The target, a heavy-metal-associated domain-containing protein from Granulicella, poses a problem of mixed chemistry. The site is largely helical, with hydrocarbon side chains and a pair of cysteines lying close to both acidic and basic groups. A binder has to cover nonpolar surface without leaving those charges stranded away from water.

Target sequence: MIRRKFLGLMTIVGAGGLASLKAAKALDTQNAAYKVTGFTCITCAVGLETVLQRKRGIVRVNATYPEAIATITYNPGLISEQTIIQTIKDLGFQAQAINRS

The starting design is a 94-residue minibinder: SDVREAYRRVERERSVEAFKELLDRLAEEQEVEDERSMRFLRHVKRKALEVKEGKKGAKRELRMHAYMIAMAFELMEEERRMLYRAVEIIIAAQ

Predicted structure:
Amino acid sequence: MIRRKFLGLMTIVGAGGLASLKAAKALDTQNAAYKVTGFTCITCAVGLETVLQRKRGIVRVNATYPEAIATITYNPGLISEQTIIQTIKDLGFQAQAINRS
Amino acid sequence: SDVREAYRRVERERSVEAFKELLDRLAEEQEVEDERSMRFLRHVKRKALEVKEGKKGAKRELRMHAYMIAMAFELMEEERRMLYRAVEIIIAAQ
């Protein structure tokens, strides 16, 4: 894996502040949580975490077993919730958003 | 390559030990070093032992975990084919 740069916290200097603020806001993250169908052991949860964590735009992922809850912190400017859900489906699981009805 | 030699060892020995070595060579070839990926790899190695031990459901789970490895490590097509064949070899040997 080759990851050369992570976004750094910029020290704000002078007249560039407004543009820097817009760049900082584009780095904002969102949280999503899913009930996952198809886990049969802890290794399924670990594998889901591993696949998702390597995708660009995923900041943090945690998946539990037997509860089968996946929680993801992501940058919506880099990856969509739809892509996250599709990734879970591509692994052979199903994802249902928890804080929706 | 080291991956191909490890795969040939799986074909020859049909053993979990050879399969574990193949997993290590795949991780090395793709320069996978992060703790989460290495933890996942250890879990998959344990699943292979469960297949050898005849644990219910272990065969299906190992197939699924191999697919996850292929995605997580971004394996090339040849490497994916070797991994999937290796899984079937050790499943059939049990």

All structures here are computed, and each effect on binding is a judgment drawn from the modelled interface, with nothing measured. Mutations are always in the binder, and each step is compared with the working design, the best one so far.

## Step 1: Ser37 and Phe40

Ser37 to Asp is paired with Phe40 to Leu. Ser37 grazes the target's Thr50 and Arg54, while Phe40 lies against its Thr43, Val46, Gly47 and Thr50. Predicted binding is sharply reduced, and no reliable complex emerges. Leucine may cover the helix less well than a flat ring, though the new charge could also be responsible.

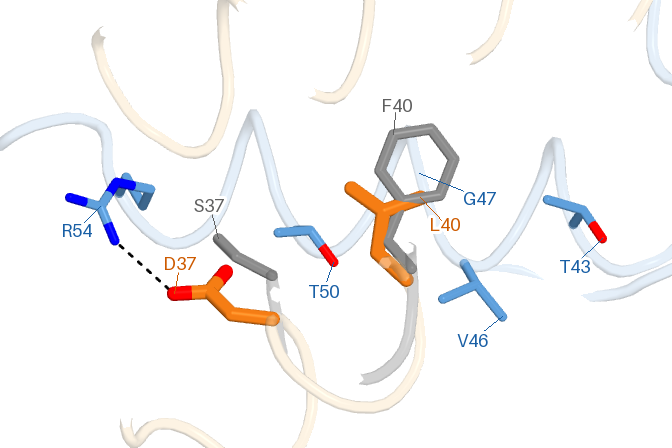
Phe40 to Leu and Ser37 to Asp near target Thr43, Val46, Gly47, Thr50 and Arg54, with old side chains gray, new ones orange and target residues blue. Only one of the repeated predictions is pictured each time, with dashes for its possible hydrogen bonds; the discussion ignores those that don't recur across predictions.

## Step 2: Val44 and Ala72

The mutations are Val44 to Leu and Ala72 to Gly. Val44 only brushes target Thr43; Ala72 rests on target Thr50 and Val51 and hydrogen-bonds to Arg54 through its backbone. The pair is predicted to diminish binding greatly, leaving the placement uncertain. Glycine removes a packing methyl and may loosen the helix, while leucine may crowd its neighbors.

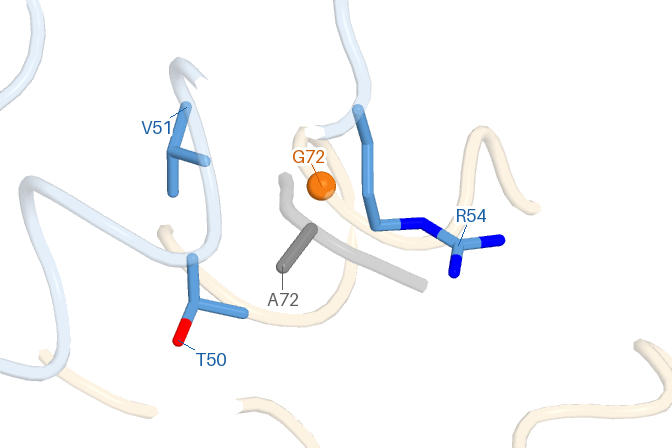
Ala72 to Gly beside target Thr50, Val51 and Arg54.

## Step 3: Arg36 and Met64

Next come Arg36 to Lys and Met64 to Lys. Arg36 contacts the target's Glu49, Thr50 and Gln53, forming a salt bridge with Glu49, and Met64 touches its Cys44 and Phe93.

Predicted binding is greatly improved, and both mutations enter the working design. Lys36 keeps the salt bridge and adds hydrogen bonds to target Thr50, through its own backbone, and to the backbone of target Val61. Lys64 leaves Cys44 but stays on Phe93. Lysine's carbon chain can pack while its charged tip stays available to polar partners, which may suit both sites, but their contributions cannot be separated.

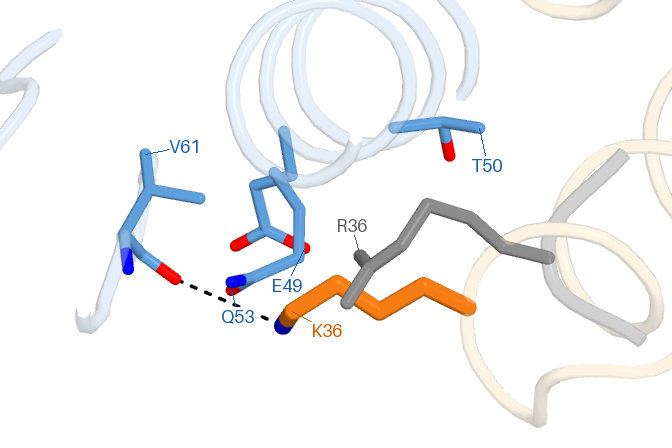
Arg36 to Lys with target Glu49, Thr50, Gln53 and Val61.

## Step 4: Lys36 and Phe40

Lys36 to Thr alters the partner of target Glu49, and Phe40 to Gln alters the ring over target Val46 and Gly47. Predicted binding falls steeply, with no dependable docking. Losing either the salt bridge or the aromatic cover could account for this.

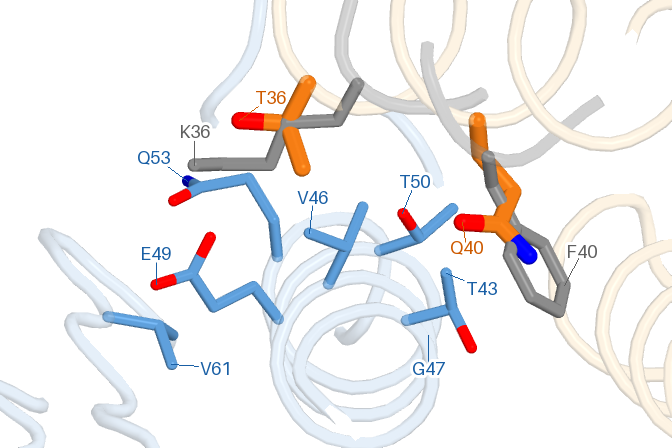
Lys36 to Thr and Phe40 to Gln facing target Thr43, Val46, Gly47, Glu49, Thr50 and Gln53.

## Step 5: Met68 and Glu79

Met68 to Glu accompanies Glu79 to Arg. Met68 now nestles among the target's Cys44, Gly47, Leu48, Leu91 and Phe93, whereas Glu79 has no lasting contact. Predicted binding is heavily reduced, and the binder's position becomes unclear. Burying a carboxylate in this nonpolar patch is the likelier cause, though it is not tested alone.

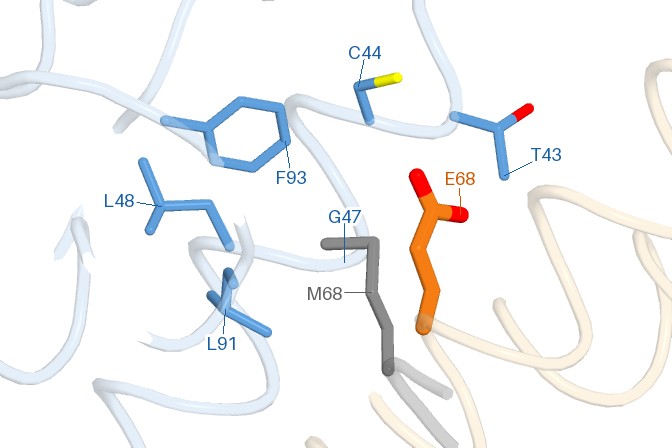
Met68 to Glu among target Cys44, Gly47, Leu48, Leu91 and Phe93.

## Step 6: Gln30

Gln30 to Asn shortens a loop residue that makes no consistent target contact. Predicted binding is essentially unchanged. Asn30 is just as detached, which probably explains the indifference, and Gln30 stays.

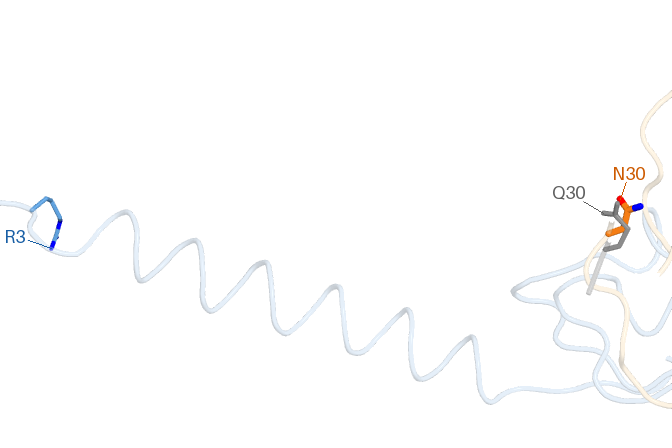
Gln30 to Asn, with target Arg3.

## Step 7: Glu61

Glu61 to Asp trims a side chain that hydrogen-bonds to target Thr40 and touches Cys41. This is predicted to boost binding, and the working design adopts it. Asp61 keeps the Thr40 bond but leaves Cys41, and binder His43 loses a hydrogen bond to target Thr43. The contacts do not explain the gain, although a shorter side chain may cost less to hold in place.

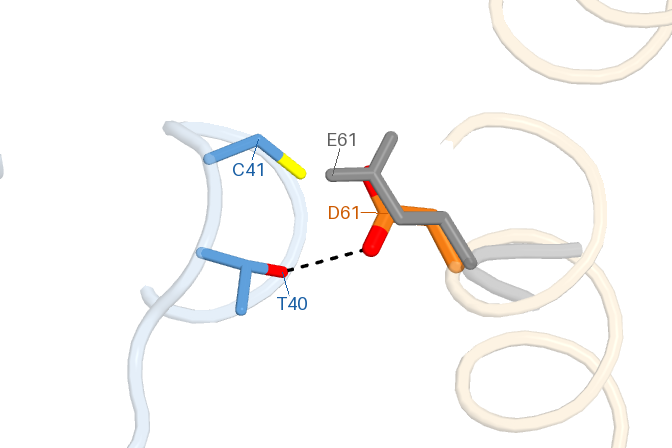
Glu61 to Asp beside target Thr40 and Cys41.

## Step 8: Phe40 and Ala72

Phe40 to Ile is combined with Ala72 to Glu. The ring spans the target helix from Thr43 to Thr50, and the alanine meets target Val51 and Arg54. Predicted binding is much reduced, with no trustworthy arrangement of the chains. Branched isoleucine may fit the helix poorly, or glutamate may be too large and polar beside Val51.

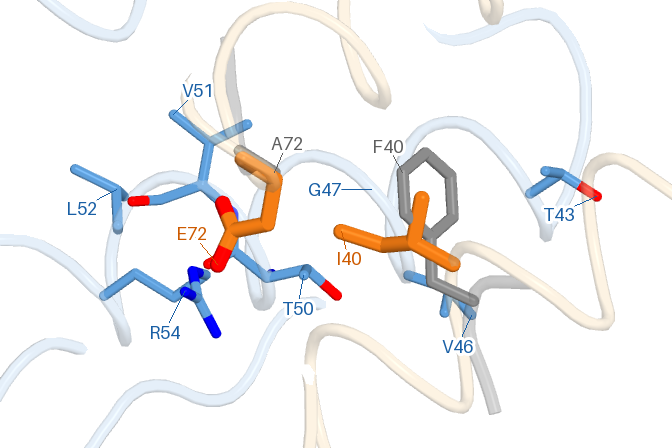
Phe40 to Ile and Ala72 to Glu, laid onto the earlier design's pose, near target Val46, Gly47, Thr50, Val51 and Arg54.

## Step 9: Phe40 and Met68

Phe40 to Tyr and Met68 to Trp enlarge residues that flank target Gly47, with Met68 also reaching Leu48. Together they are predicted to diminish binding markedly. Tyr40 retains the old contacts, but Trp68 misses Leu48. Binder Asp61 and Lys64 lose target Thr40 and Phe93, respectively, and binder Tyr67 loses its hydrogen bond to the backbone of target Asp90. The added bulk may push that helix out of position.

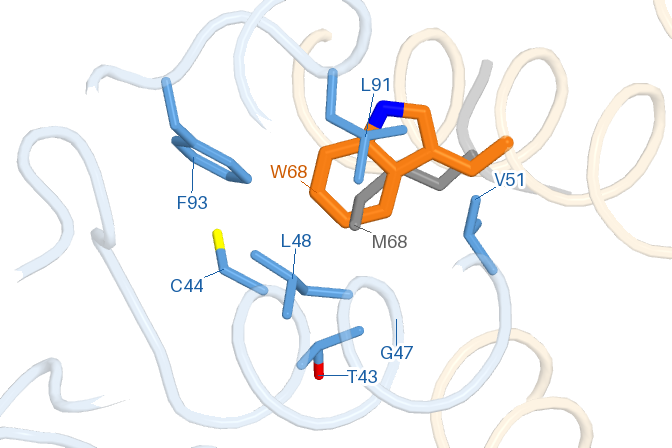
Met68 to Trp near target Cys44, Gly47, Leu48, Leu91 and Phe93.

## Step 10: Glu33 and His43

This step makes Glu33 to Ile and His43 to Leu. Glu33 has no regular partner, while His43 sits against the target's Ile42, Thr43 and Val46.

Predicted binding is improved, and both mutations are carried forward. Leu43 packs against Thr43 and Val46, and Ile33 skims target Arg54. That arginine trades its salt bridge with binder Asp34 for hydrogen bonds to Gln30 and the Val32 backbone, while binder Arg39 loses its bridge to target Glu49. The benefit could come from a more nonpolar partner for Val46, from the altered loop contacts, or from both.

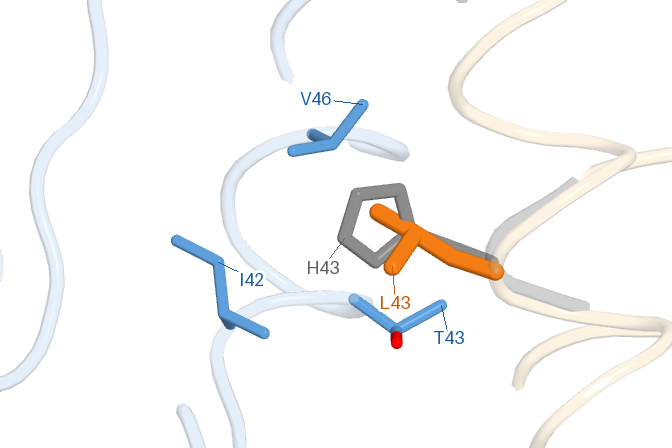
His43 to Leu against target Ile42, Thr43 and Val46.

## Step 11: Ile33 and Asp61

Ile33 to Phe and Asp61 to Phe replace a faint contact with target Arg54 and a hydrogen bond to target Thr40. Predicted binding drops substantially. Phe33 finds no stable partner, Phe61 merely leans on Thr40, and binder Gln30 and Val32 lose their hydrogen bonds to Arg54. Lost polar pairing at either end may be responsible.

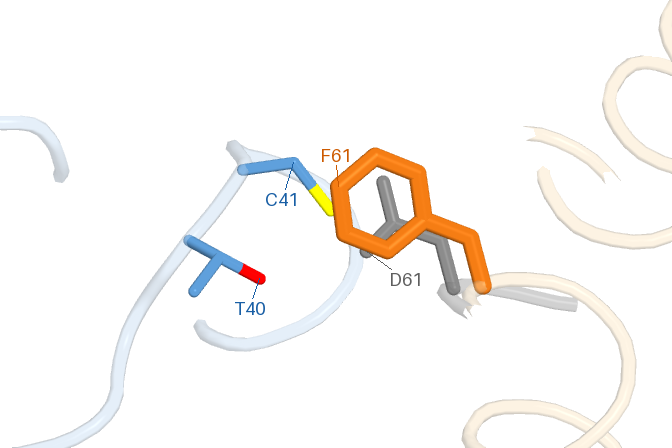
Asp61 to Phe beside target Thr40 and Cys41.

## Step 12: Lys64

Lys64 to Asp reverses the charge of the residue lying on target Phe93. On its own, this is predicted to diminish binding severely. Asp64 makes no sustained contact, and binder Met68 slips off target Leu48. Methionine and lysine both reach Phe93, so aspartate is probably too short and polar for this spot.

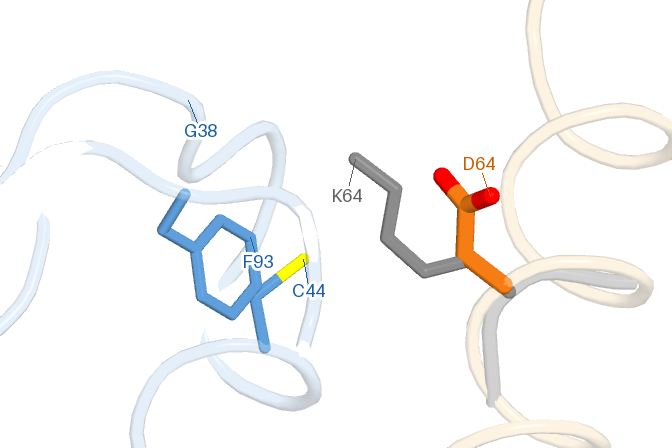
Lys64 to Asp near target Gly38, Cys44 and Phe93.

## Step 13: Ala72 and Phe73

Ala72 to Leu comes with Phe73 to Met. Ala72 meets target Thr50, Val51 and Arg54, and Phe73 lies against Arg54. Predicted binding is reduced. Leu72 touches the same residues but lacks the backbone hydrogen bond, Met73 disengages, and binder Gln30 and Val32 release Arg54. Crowding by leucine or removal of the ring may unsettle the arginine.

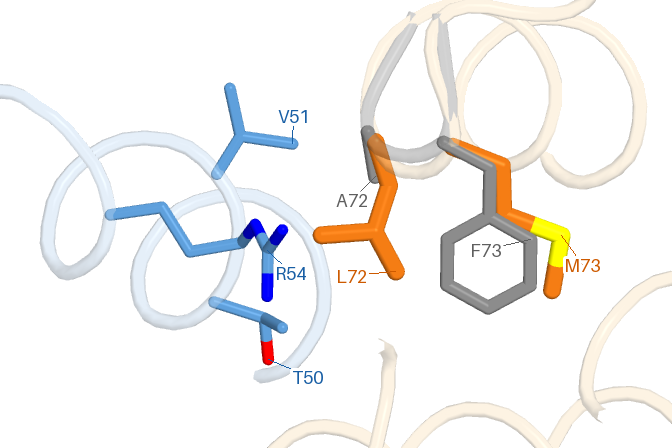
Ala72 to Leu and Phe73 to Met near target Thr50, Val51 and Arg54, with the old binder laid onto the new pose.

## Step 14: Val32

Val32 to Phe changes a loop residue whose backbone hydrogen-bonds to target Arg54. Predicted binding holds about level, and Val32 is retained. Phe32 makes the same bond, which presumably depends little on the side chain.

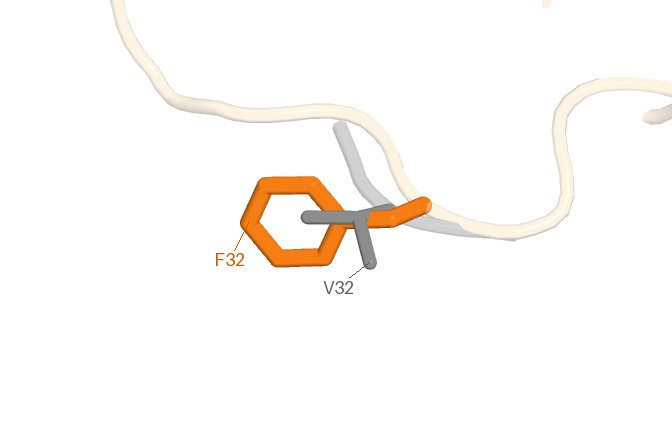
Val32 to Phe, with no target residue close enough to draw.

## Step 15: Gln30

Gln30 to Glu puts a charge on a residue that now hydrogen-bonds to target Arg54. Predicted binding is effectively unchanged, so Gln30 remains. Glu30 and binder Asp34 form salt bridges with Arg54, but the Val32 backbone bond disappears. One set of polar partners seems to substitute for another.

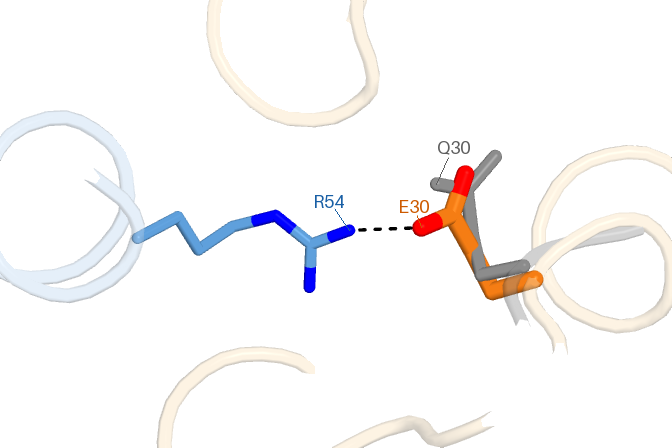
Gln30 to Glu beside target Arg54.

## Step 16: Lys36 and Leu43

Lys36 to Gly is joined by Leu43 to Phe. Lys36 bridges to target Glu49 and contacts Thr50 and Gln53, while Leu43 covers target Thr43 and Val46. The combination is predicted to diminish binding. Gly36 hardly reaches Thr50, Phe43 extends to target Ile42, and binder Arg39 takes over the Glu49 bridge. These gains may not repay the loss of lysine's packing and of the loop's hydrogen bonds to target Arg54.

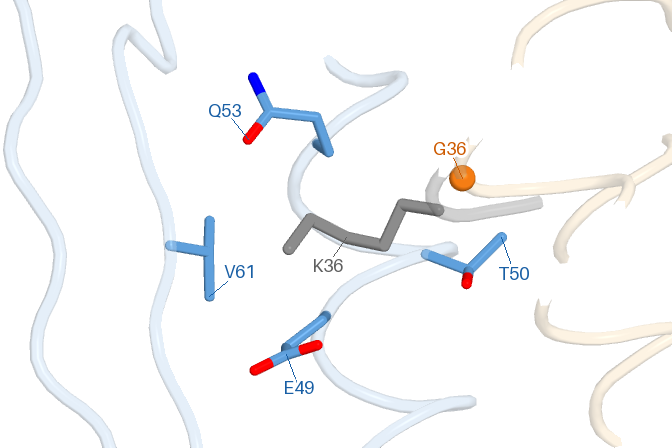
Lys36 to Gly facing target Glu49, Thr50, Gln53 and Val61.

## What the target asks of a binder

The best design overall comes from step 10 and carries Ile33, Lys36, Leu43, Asp61 and Lys64. Its modelled interface is confident, and its predicted binding is greatly improved over the start.

Final sequence: SDVREAYRRVERERSVEAFKELLDRLAEEQEVIDEKSMRFLRLVKRKALEVKEGKKGAKRDLRKHAYMIAMAFELMEEERRMLYRAVEIIIAAQ

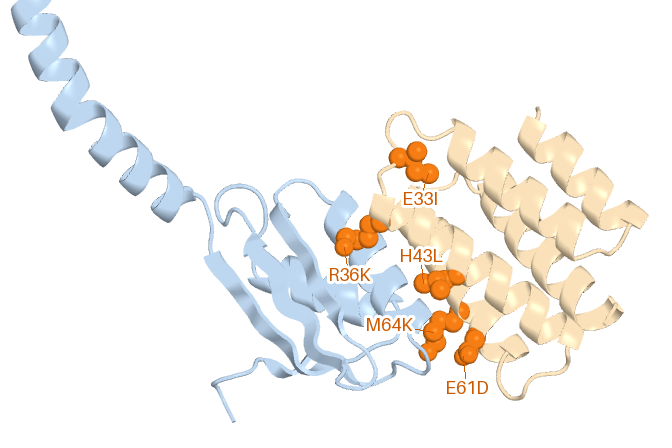
The final complex, with the target pale blue, the binder pale orange and side chains that differ from the start as orange spheres.

The predictions favor a closely fitted nonpolar center. Binder Phe40 and Leu43 cover target Thr43 and Val46, Met68 fills the patch around Leu48, Leu91 and Phe93, and small Ala72 sits against Thr50 and Val51. Every variant that replaces Phe40, Met68 or Ala72 fares worse, although each includes a second mutation.

At the edges, the predictions favor lysine at binder position 36 for target Glu49, a long side chain at 64 for target Phe93, and a short acid at 61 for target Thr40. Target Arg54 is met by Phe73 and by hydrogen bonds from the loop and the Ala72 backbone; extra salt bridges there bring no evident gain, and positions 30 and 32 tolerate the changes tried. The clearest thing to avoid is aspartate at 64. The paired mutations also argue against charge or extra bulk in the center, and against cutting back Lys36.